# Shaping a minibinder for a HigA antitoxin, side chain by side chain

A methionine, with its long, flexible, sulfur-bearing side chain, sits among the leucines and prolines of this binding site. It belongs to our target, an addiction module antidote protein of the HigA family, the antitoxin half of a bacterial toxin–antitoxin pair. We follow a ranked series of variants of a 66-residue minibinder, each made from the running best and compared with it. Every structure here is a computer model, and every effect on binding is predicted from those models rather than measured.

Target sequence: MVMFKPPHPGSLIAEYLEDNDISMRSLAKQLGVSAASLSKVSGGKASVSPEMALRLEAGLGISARLWLSMQAACDLHKARENTDVSGVPLHPGLVTSQGSDGTA

Starting binder: SEAARDARALFLMKVATVFIGSYLGLPELAERYRQEFQRLRAAGDHAGARRFVQEIWDKHFRPHAQ

Predicted structure:
Amino acid sequence: MVMFKPPHPGSLIAEYLEDNDISMRSLAKQLGVSAASLSKVSGGKASVSPEMALRLEAGLGISARLWLSMQAACDLHKARENTDVSGVPLHPGLVTSQGSDGTA
Amino acid sequence: SEAARDARALFLMKVATVFIGSYLGLPELAERYRQEFQRLRAAGDHAGARRFVQEIWDKHFRPHAQ
């Protein structure tokens, strides 16, 4: 059975480097960032920040909004695994005529 | 060039796979797309693979409310 685990969006950078035979240092120079910073994002150890997303848009042709959306989805997926919201009710101002007898 | 277009299609397919699997929460769909793309390329149908990627981007990366 195949269990799909969504990759961190930084893995796209790692695959781009491999597929095009480009070094981390060369891409970092082109993007105007440190190799250490790009390496952390590529390895999934740092999030794609808005500034990095704008640089990736300019350098790789994938919109900054798409990079940030993928990062947010990755973060939310992990947060859902580690966050219990069963005790968080809908705010009272949003609960109307739902059969409550008003016993606050 | 053709080679550049094929390399771009591969990158776009990989981006789409992560987006659909991670953002849309549809990892099985993402895997089916990846497999079909790889099948087309293995068959030498590079124009078909580029077209397939474009169709995915048109379907999943444009606002529905437009």

In the starting model, the binder's first helix lays F11, V15, V18 and F19 across a hydrophobic surface that includes target L12, I62, L66 and that methionine, M70. Binder R8 and K14 add polar contacts. From the binder's second helix, P27 meets target F4, and from its third, W57 and F61 lean on target L66.

## Round 1: F11R, V18I and S22V

F11R, V18I and S22V, applied to the starting design, yield a binder predicted to be far looser. Beforehand, binder F11 nestles among target L12, Y16, L60 and I62, while binder V18 and S22 meet the target's P7 and P6. The variant cannot be placed reliably, so its contacts are unknown. Putting a charged arginine in a greasy pocket is a plausible cause, though the other changes may contribute.

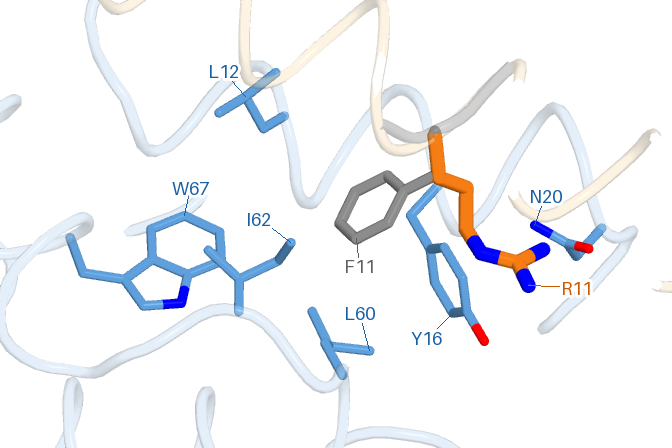
F11R, with the variant laid onto the earlier pose, showing the old side chain in gray, the new in orange, and target L12, Y16, L60 and I62 in blue. Dashes in these pictures mark polar contacts in a single prediction; a bond that most other predictions lack is treated as absent in the text.

## Round 2: A65E

After A65E, the binder shows a predicted gain in affinity over the running best. Neither alanine nor glutamate holds a consistent contact from this spot at the end of the third helix, so the contacts leave the gain unexplained. A65E is carried forward.

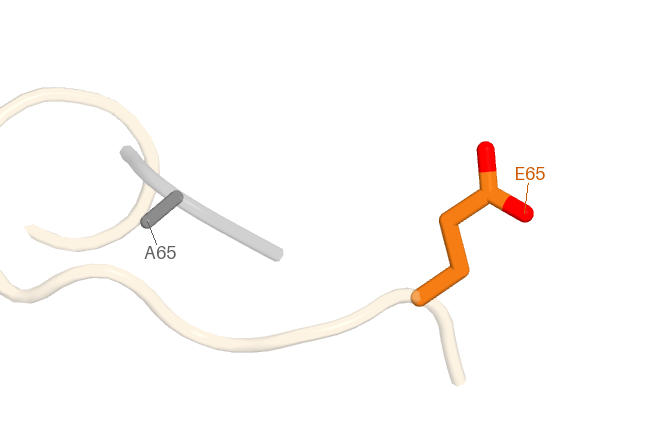
A65E, with the old binder laid onto the new pose and no target residue near enough to draw.

## Round 3: F11V, S22W and F61M

Carrying F11V, S22W and F61M, the binder is expected to bind worse than the running best. Its new W22 reaches target K5, P6, C74 and H77 and hydrogen-bonds to the backbone of P6 and P7. Binder M61 stays against target L66, but V11 retains only target Y16. The emptied pocket may cost more than the tryptophan earns, and the changes are dropped.

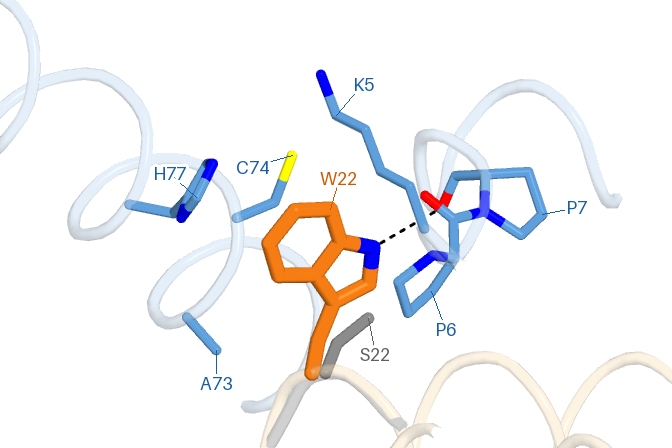
S22W beside target K5, P6, P7, A73, C74 and H77.

## Round 4: L10I, F11L and F61Y

Together, L10I, F11L and F61Y yield a much looser binder in the prediction. In the running best, L10 only grazes target D19, F11 fills its pocket, and F61 rests on target L66. No dependable arrangement emerges for the variant. Leucine may be a poor substitute for the broad ring at position 11, but any of these seemingly mild swaps could share the blame.

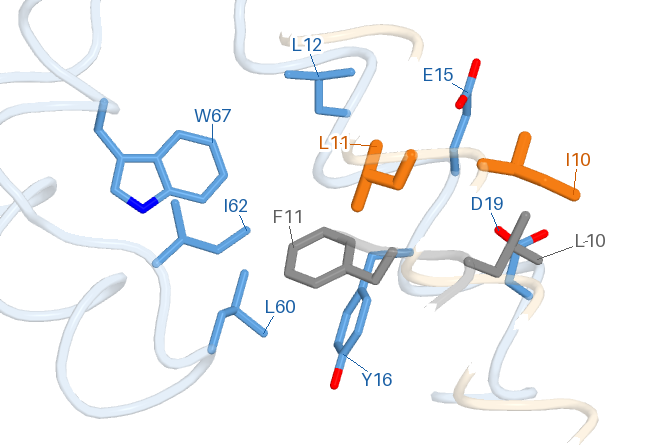
F11L and L10I near target L12, Y16, D19, L60 and I62.

## Round 5: K14E

After K14E, the binder shows a large computed loss in affinity. Binder K14, on the first helix, lies along target E15 and forms salt bridges with E15 and D19. With glutamate there, the model finds no trustworthy binding position. The likely reason is that reversing the charge turns attraction to this acidic patch into repulsion. K14 stays.

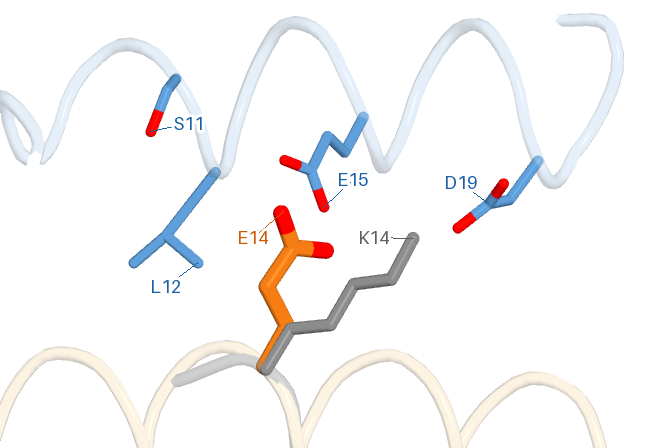
K14E, with the variant laid onto the earlier pose, beside target S11, L12, E15 and D19.

## Round 6: L12M, V18H and Y23V

Carrying L12M, V18H and Y23V, the binder is predicted to bind far better than the running best. All three sit on its first helix. H18 keeps valine's contacts with target P7, L12 and M70 and adds a hydrogen bond to the P7 backbone. Binder V23 holds on to target S69 and exchanges A73 for M70, a natural partner for a compact hydrophobic side chain. Binder M12 loses leucine's faint contact with target I62, and binder F11 slips off target L12. No single change can be credited, and all three are carried forward.

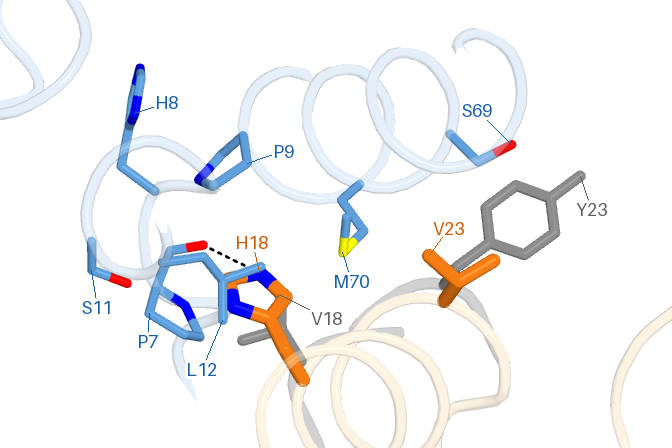
V18H and Y23V with target P7, L12, S69 and M70.

## Round 7: H18Y

H18Y yields a binder modelled as equivalent to the running best. Tyrosine preserves the hydrogen bond to the target's P7 backbone and spreads onto its P6, H8 and P9. Meanwhile, binder V15 trades target L12 for M70. The wider footprint brings no apparent benefit, so H18 remains.

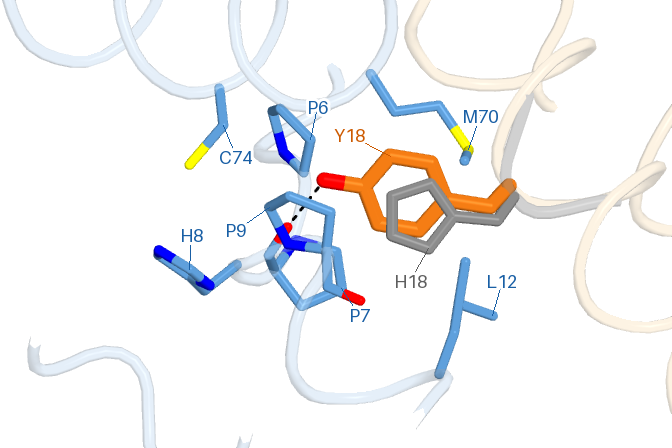
H18Y against target P6, P7, H8, P9, L12 and M70.

## Round 8: V23A, F61I and E65W

After V23A, F61I and E65W, predicted affinity falls below that of the running best. Binder A23 still touches target S69 but no longer reaches M70, while binder I61 keeps target L66. Binder E65, which lies against L66 in the running best, gives way to a tryptophan that adds target S69 and a backbone hydrogen bond to S63. Losing the methionine contact or the negative charge may outweigh those additions.

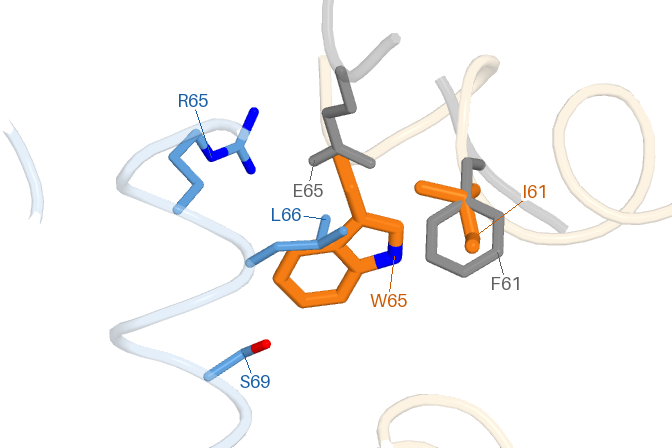
E65W and F61I, with the old binder laid onto the new pose, near target R65, L66 and S69.

## Round 9: R8H, F61Y and E65D

With R8H, F61Y and E65D, the binder is computed to bind worse. Its R8, early in the first helix, hydrogen-bonds to the backbone of target L60 and G61, and the shorter histidine makes no lasting contact. Binder D65 also lets go of target L66. Binder Y61 gains a hydrogen bond to target S63, which apparently does not make up the difference.

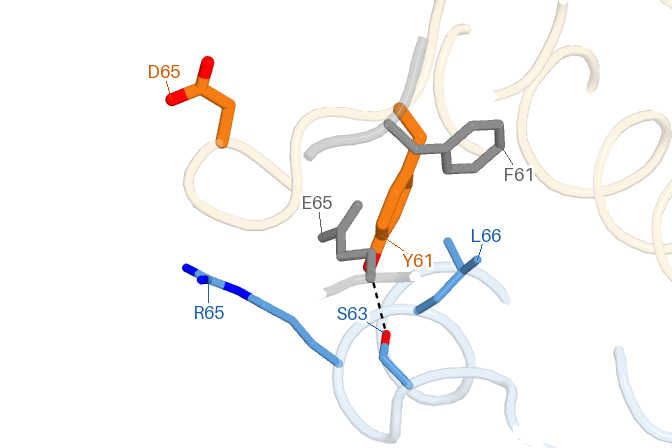
F61Y and E65D beside target S63, R65 and L66.

## Round 10: H18S

H18S, applied to the running best, yields a binder of about the same predicted strength. Serine touches only target L12, giving up P7, M70 and the backbone hydrogen bond, while binder E65 picks up target S63. This suggests that histidine's hydrogen bond is dispensable, and it cautions against crediting that bond for round 6. The running best keeps H18.

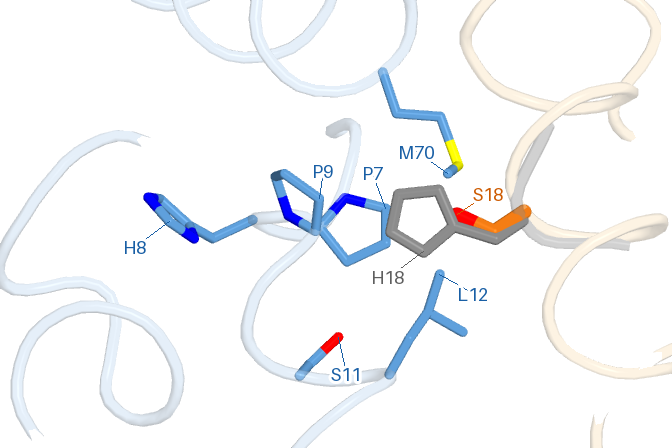
H18S among target P7, H8, P9, S11, L12 and M70.

## Round 11: R8L, G21Y and E65Y

After R8L, G21Y and E65Y, the binder is expected to lose affinity. Its Y21 finds target F4, where glycine has no regular partner, and its Y65 lies against target R65 and L66. However, binder S22 leaves target P6, and leucine's side chain cannot replace the hydrogen bonds of binder R8. As in round 9, positions 8 and 65 change together, so their effects cannot be separated.

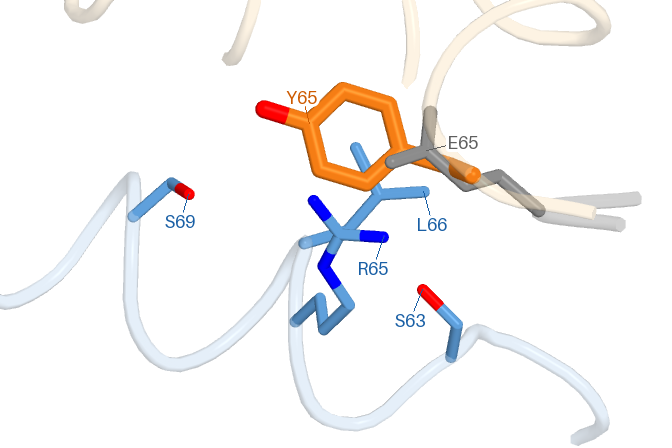
E65Y next to target S63, R65, L66 and S69.

## Round 12: H18W, F19R and R62Q

Carrying H18W, F19R and R62Q, the binder is predicted to bind far worse. Its W18 retains histidine's contacts and adds target P6 and P9, and its position 62 stays off the interface. Binder F19 covers target L66 and M70, whereas arginine keeps only L66, and binder V23 also loses target S69 and M70. A charge on this hydrophobic surface is the leading suspect, although F19R is not tested alone.

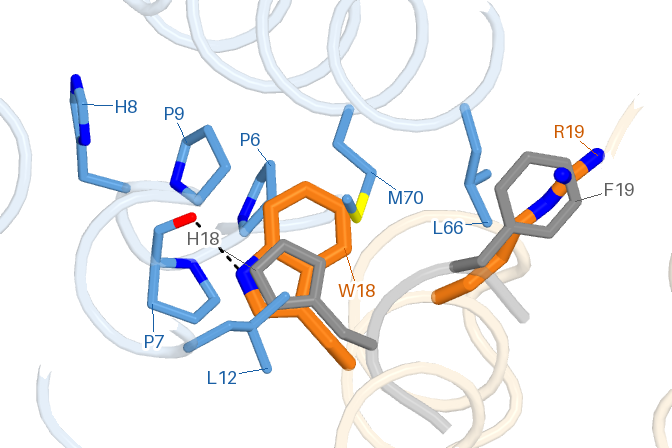
H18W and F19R with target P6, P7, P9, L12, L66 and M70.

## Round 13: R8A, S22A and R62W

R8A, S22A and R62W yield a binder modelled as much looser. Binder A8 forfeits the hydrogen bonds to target L60 and G61, and binder A22 leaves target P6 and merely brushes A73. Binder W62, like the arginine before it, has no stable partner on the target. The missing hydrogen bonds may well contribute to the drop, which comes even though binder F11 regains target L12.

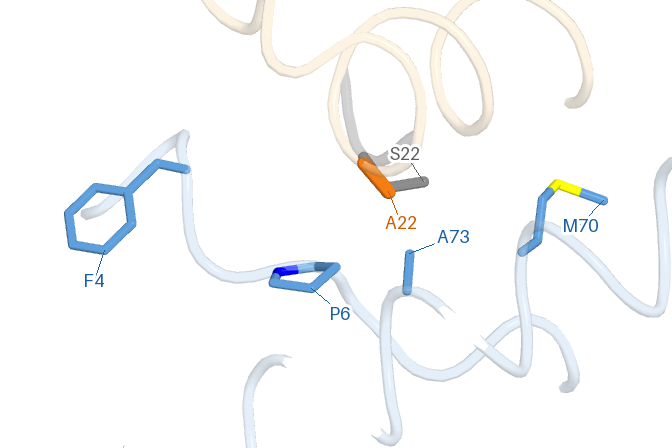
S22A near target F4, P6, M70 and A73.

## Round 14: H18F

After H18F, predicted affinity is on par with the running best. Phenylalanine covers target P7, H8, P9, L12 and M70 without a hydrogen bond, while binder S22 and P27 lose target P6 and F4, respectively. Position 18 again looks permissive, and the change is not kept.

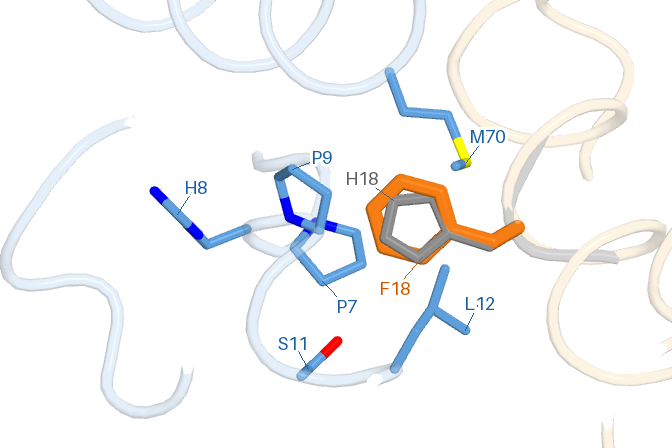
H18F against target P7, H8, P9, L12 and M70.

## Round 15: H18V, I56V and F61L

Carrying H18V, I56V and F61L, the binder is expected to bind better than the running best. Position 18 returns to its starting valine, touching target P7, L12 and M70 without the hydrogen bond. On the binder's third helix, L61 takes over the contact with target L66, and position 56 stays clear of the target. Elsewhere, binder F11 recovers target L12, and binder E65 settles against target S63 with a backbone hydrogen bond. The smaller side chains may let the helices seat more comfortably. All three changes are carried forward.

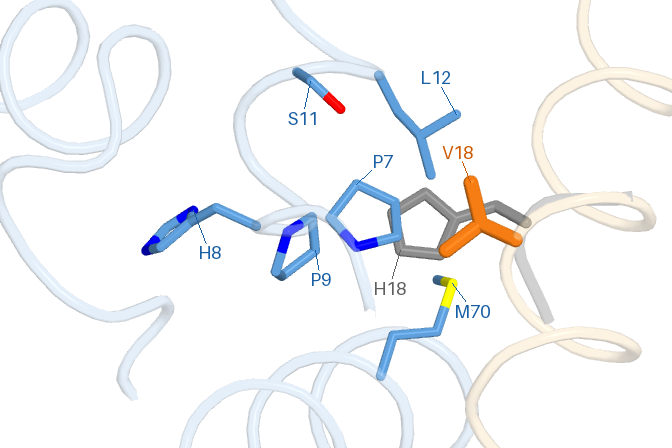
H18V beside target P7, H8, P9, S11, L12 and M70.

## Round 16: R8E, L10V and F11V

Applied together, R8E, L10V and F11V yield a binder predicted to be looser. Binder E8 cannot donate arginine's hydrogen bonds, and binder V11 keeps target Y16 while losing L12, L60, I62 and W67. Binder V10 skims target D19 much as leucine does. The third helix loosens too, with W57 leaving target I62 and L61 leaving target L66. Disturbing positions 8 and 11 plausibly unsettles the wider interface.

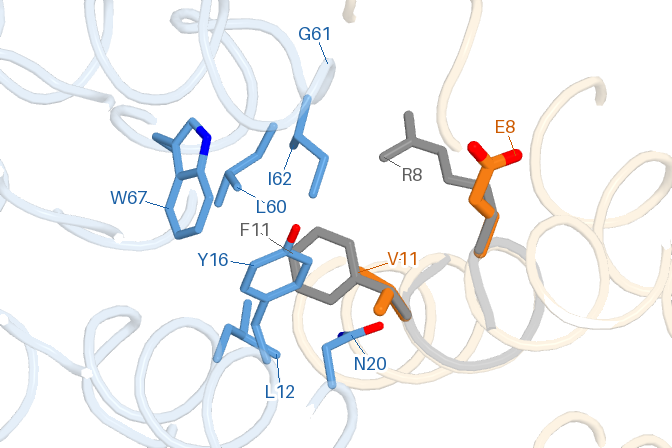
F11V and R8E with target L12, Y16, L60, G61, I62 and W67.

## Round 17: V18F, E28D and Q54R

After V18F, E28D and Q54R, the binder shows computed parity with the running best. Its F18 adds target H8 and P9, while its E65 loses the backbone hydrogen bond to target S63. Binder positions 28 and 54 have no persistent contact before or after. A ring at position 18 again seems to offer little, and none of the changes is kept.

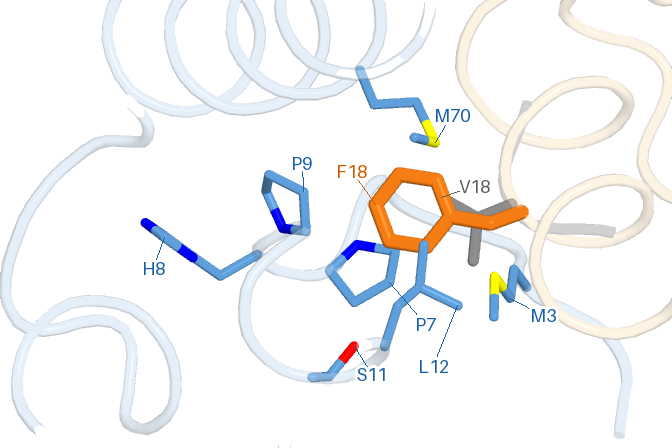
V18F among target M3, P7, H8, P9, L12 and M70.

## Round 18: E28R

Carrying E28R, the binder is predicted to bind like the running best. Neither side chain engages the target steadily from this second-helix position. That probably explains the contrast with K14E, where the reversed charge faces an acidic patch. E28 stays.

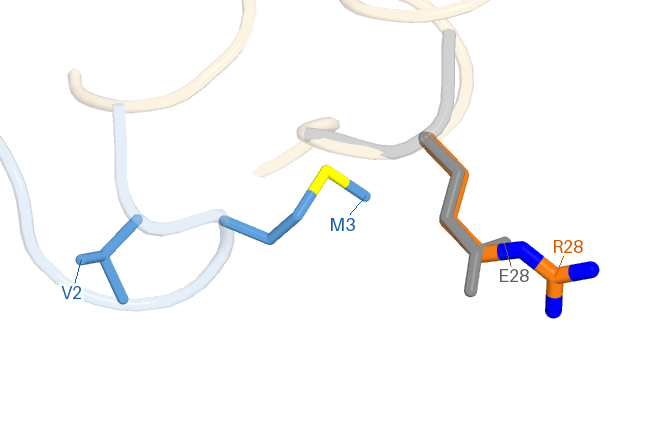
E28R near target V2 and M3.

## Round 19: A7R, V23K and E65F

A7R, V23K and E65F yield a binder expected to be far looser. Binder R7 turns a glancing contact with target N20 into a hydrogen bond. Binder K23, however, loses target M70 and only skirts S69 and A73. Binder F65 lies across target R65, L66 and S69 but gives up S63 and its hydrogen bond. Lysine may be ill suited to the surface around M70, and removing the glutamate may add to the cost.

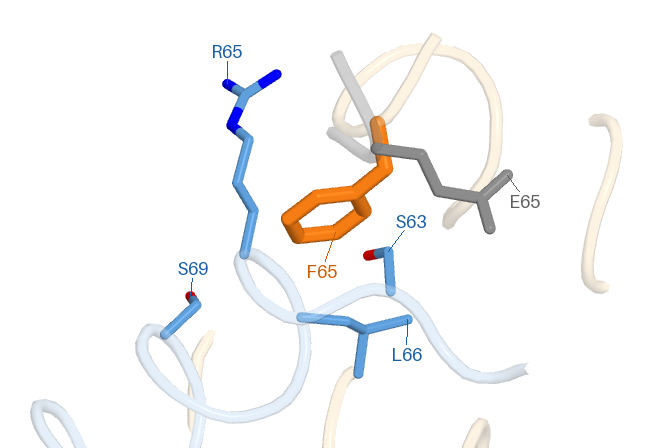
E65F beside target S63, R65, L66 and S69.

## The best design

The best design of the series comes from round 15. It differs from the start by L12M, Y23V, I56V, F61L and A65E, and it is predicted to bind far better, with a confidently modelled interface.

Final binder: SEAARDARALFMMKVATVFIGSVLGLPELAERYRQEFQRLRAAGDHAGARRFVQEVWDKHLRPHEQ

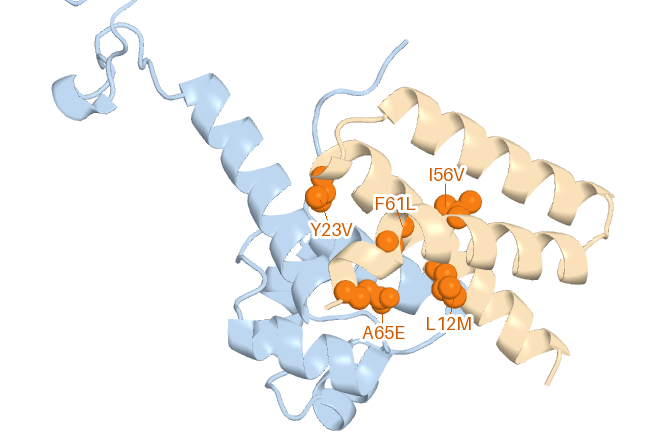
The whole final complex, with the target in pale blue, the binder in pale orange, and side chains that differ from the start as orange spheres.

## What this target wants

The predictions favor a hydrophobic first helix with positively charged anchors. The cleanest evidence is for binder K14, opposite target E15 and D19. They also favor binder R8, reaching the backbone of target L60 and G61, and binder F11, filling the pocket around target Y16 and I62. Every variant replacing R8 or F11 fares worse, though always with other changes present.

Around target L66 and M70, the favored binder side chains are nonpolar: phenylalanine at 19, valine at 23 and leucine at 61, alongside the untested V15 and W57. Glutamate beats alanine at binder position 65 and ends up against target S63 and L66. Binder position 18 is forgiving, with small, polar and aromatic residues all tolerated.

The predictions argue against an acid at binder position 14 and, less directly, against charges at 11, 19 or 23, smaller side chains at 8 or 11, and bulky rings at 65. Extra aromatic contact with the target's proline-rich loop brings no predicted gain in these variants, so preserving the polar anchors and the hydrophobic fit comes first.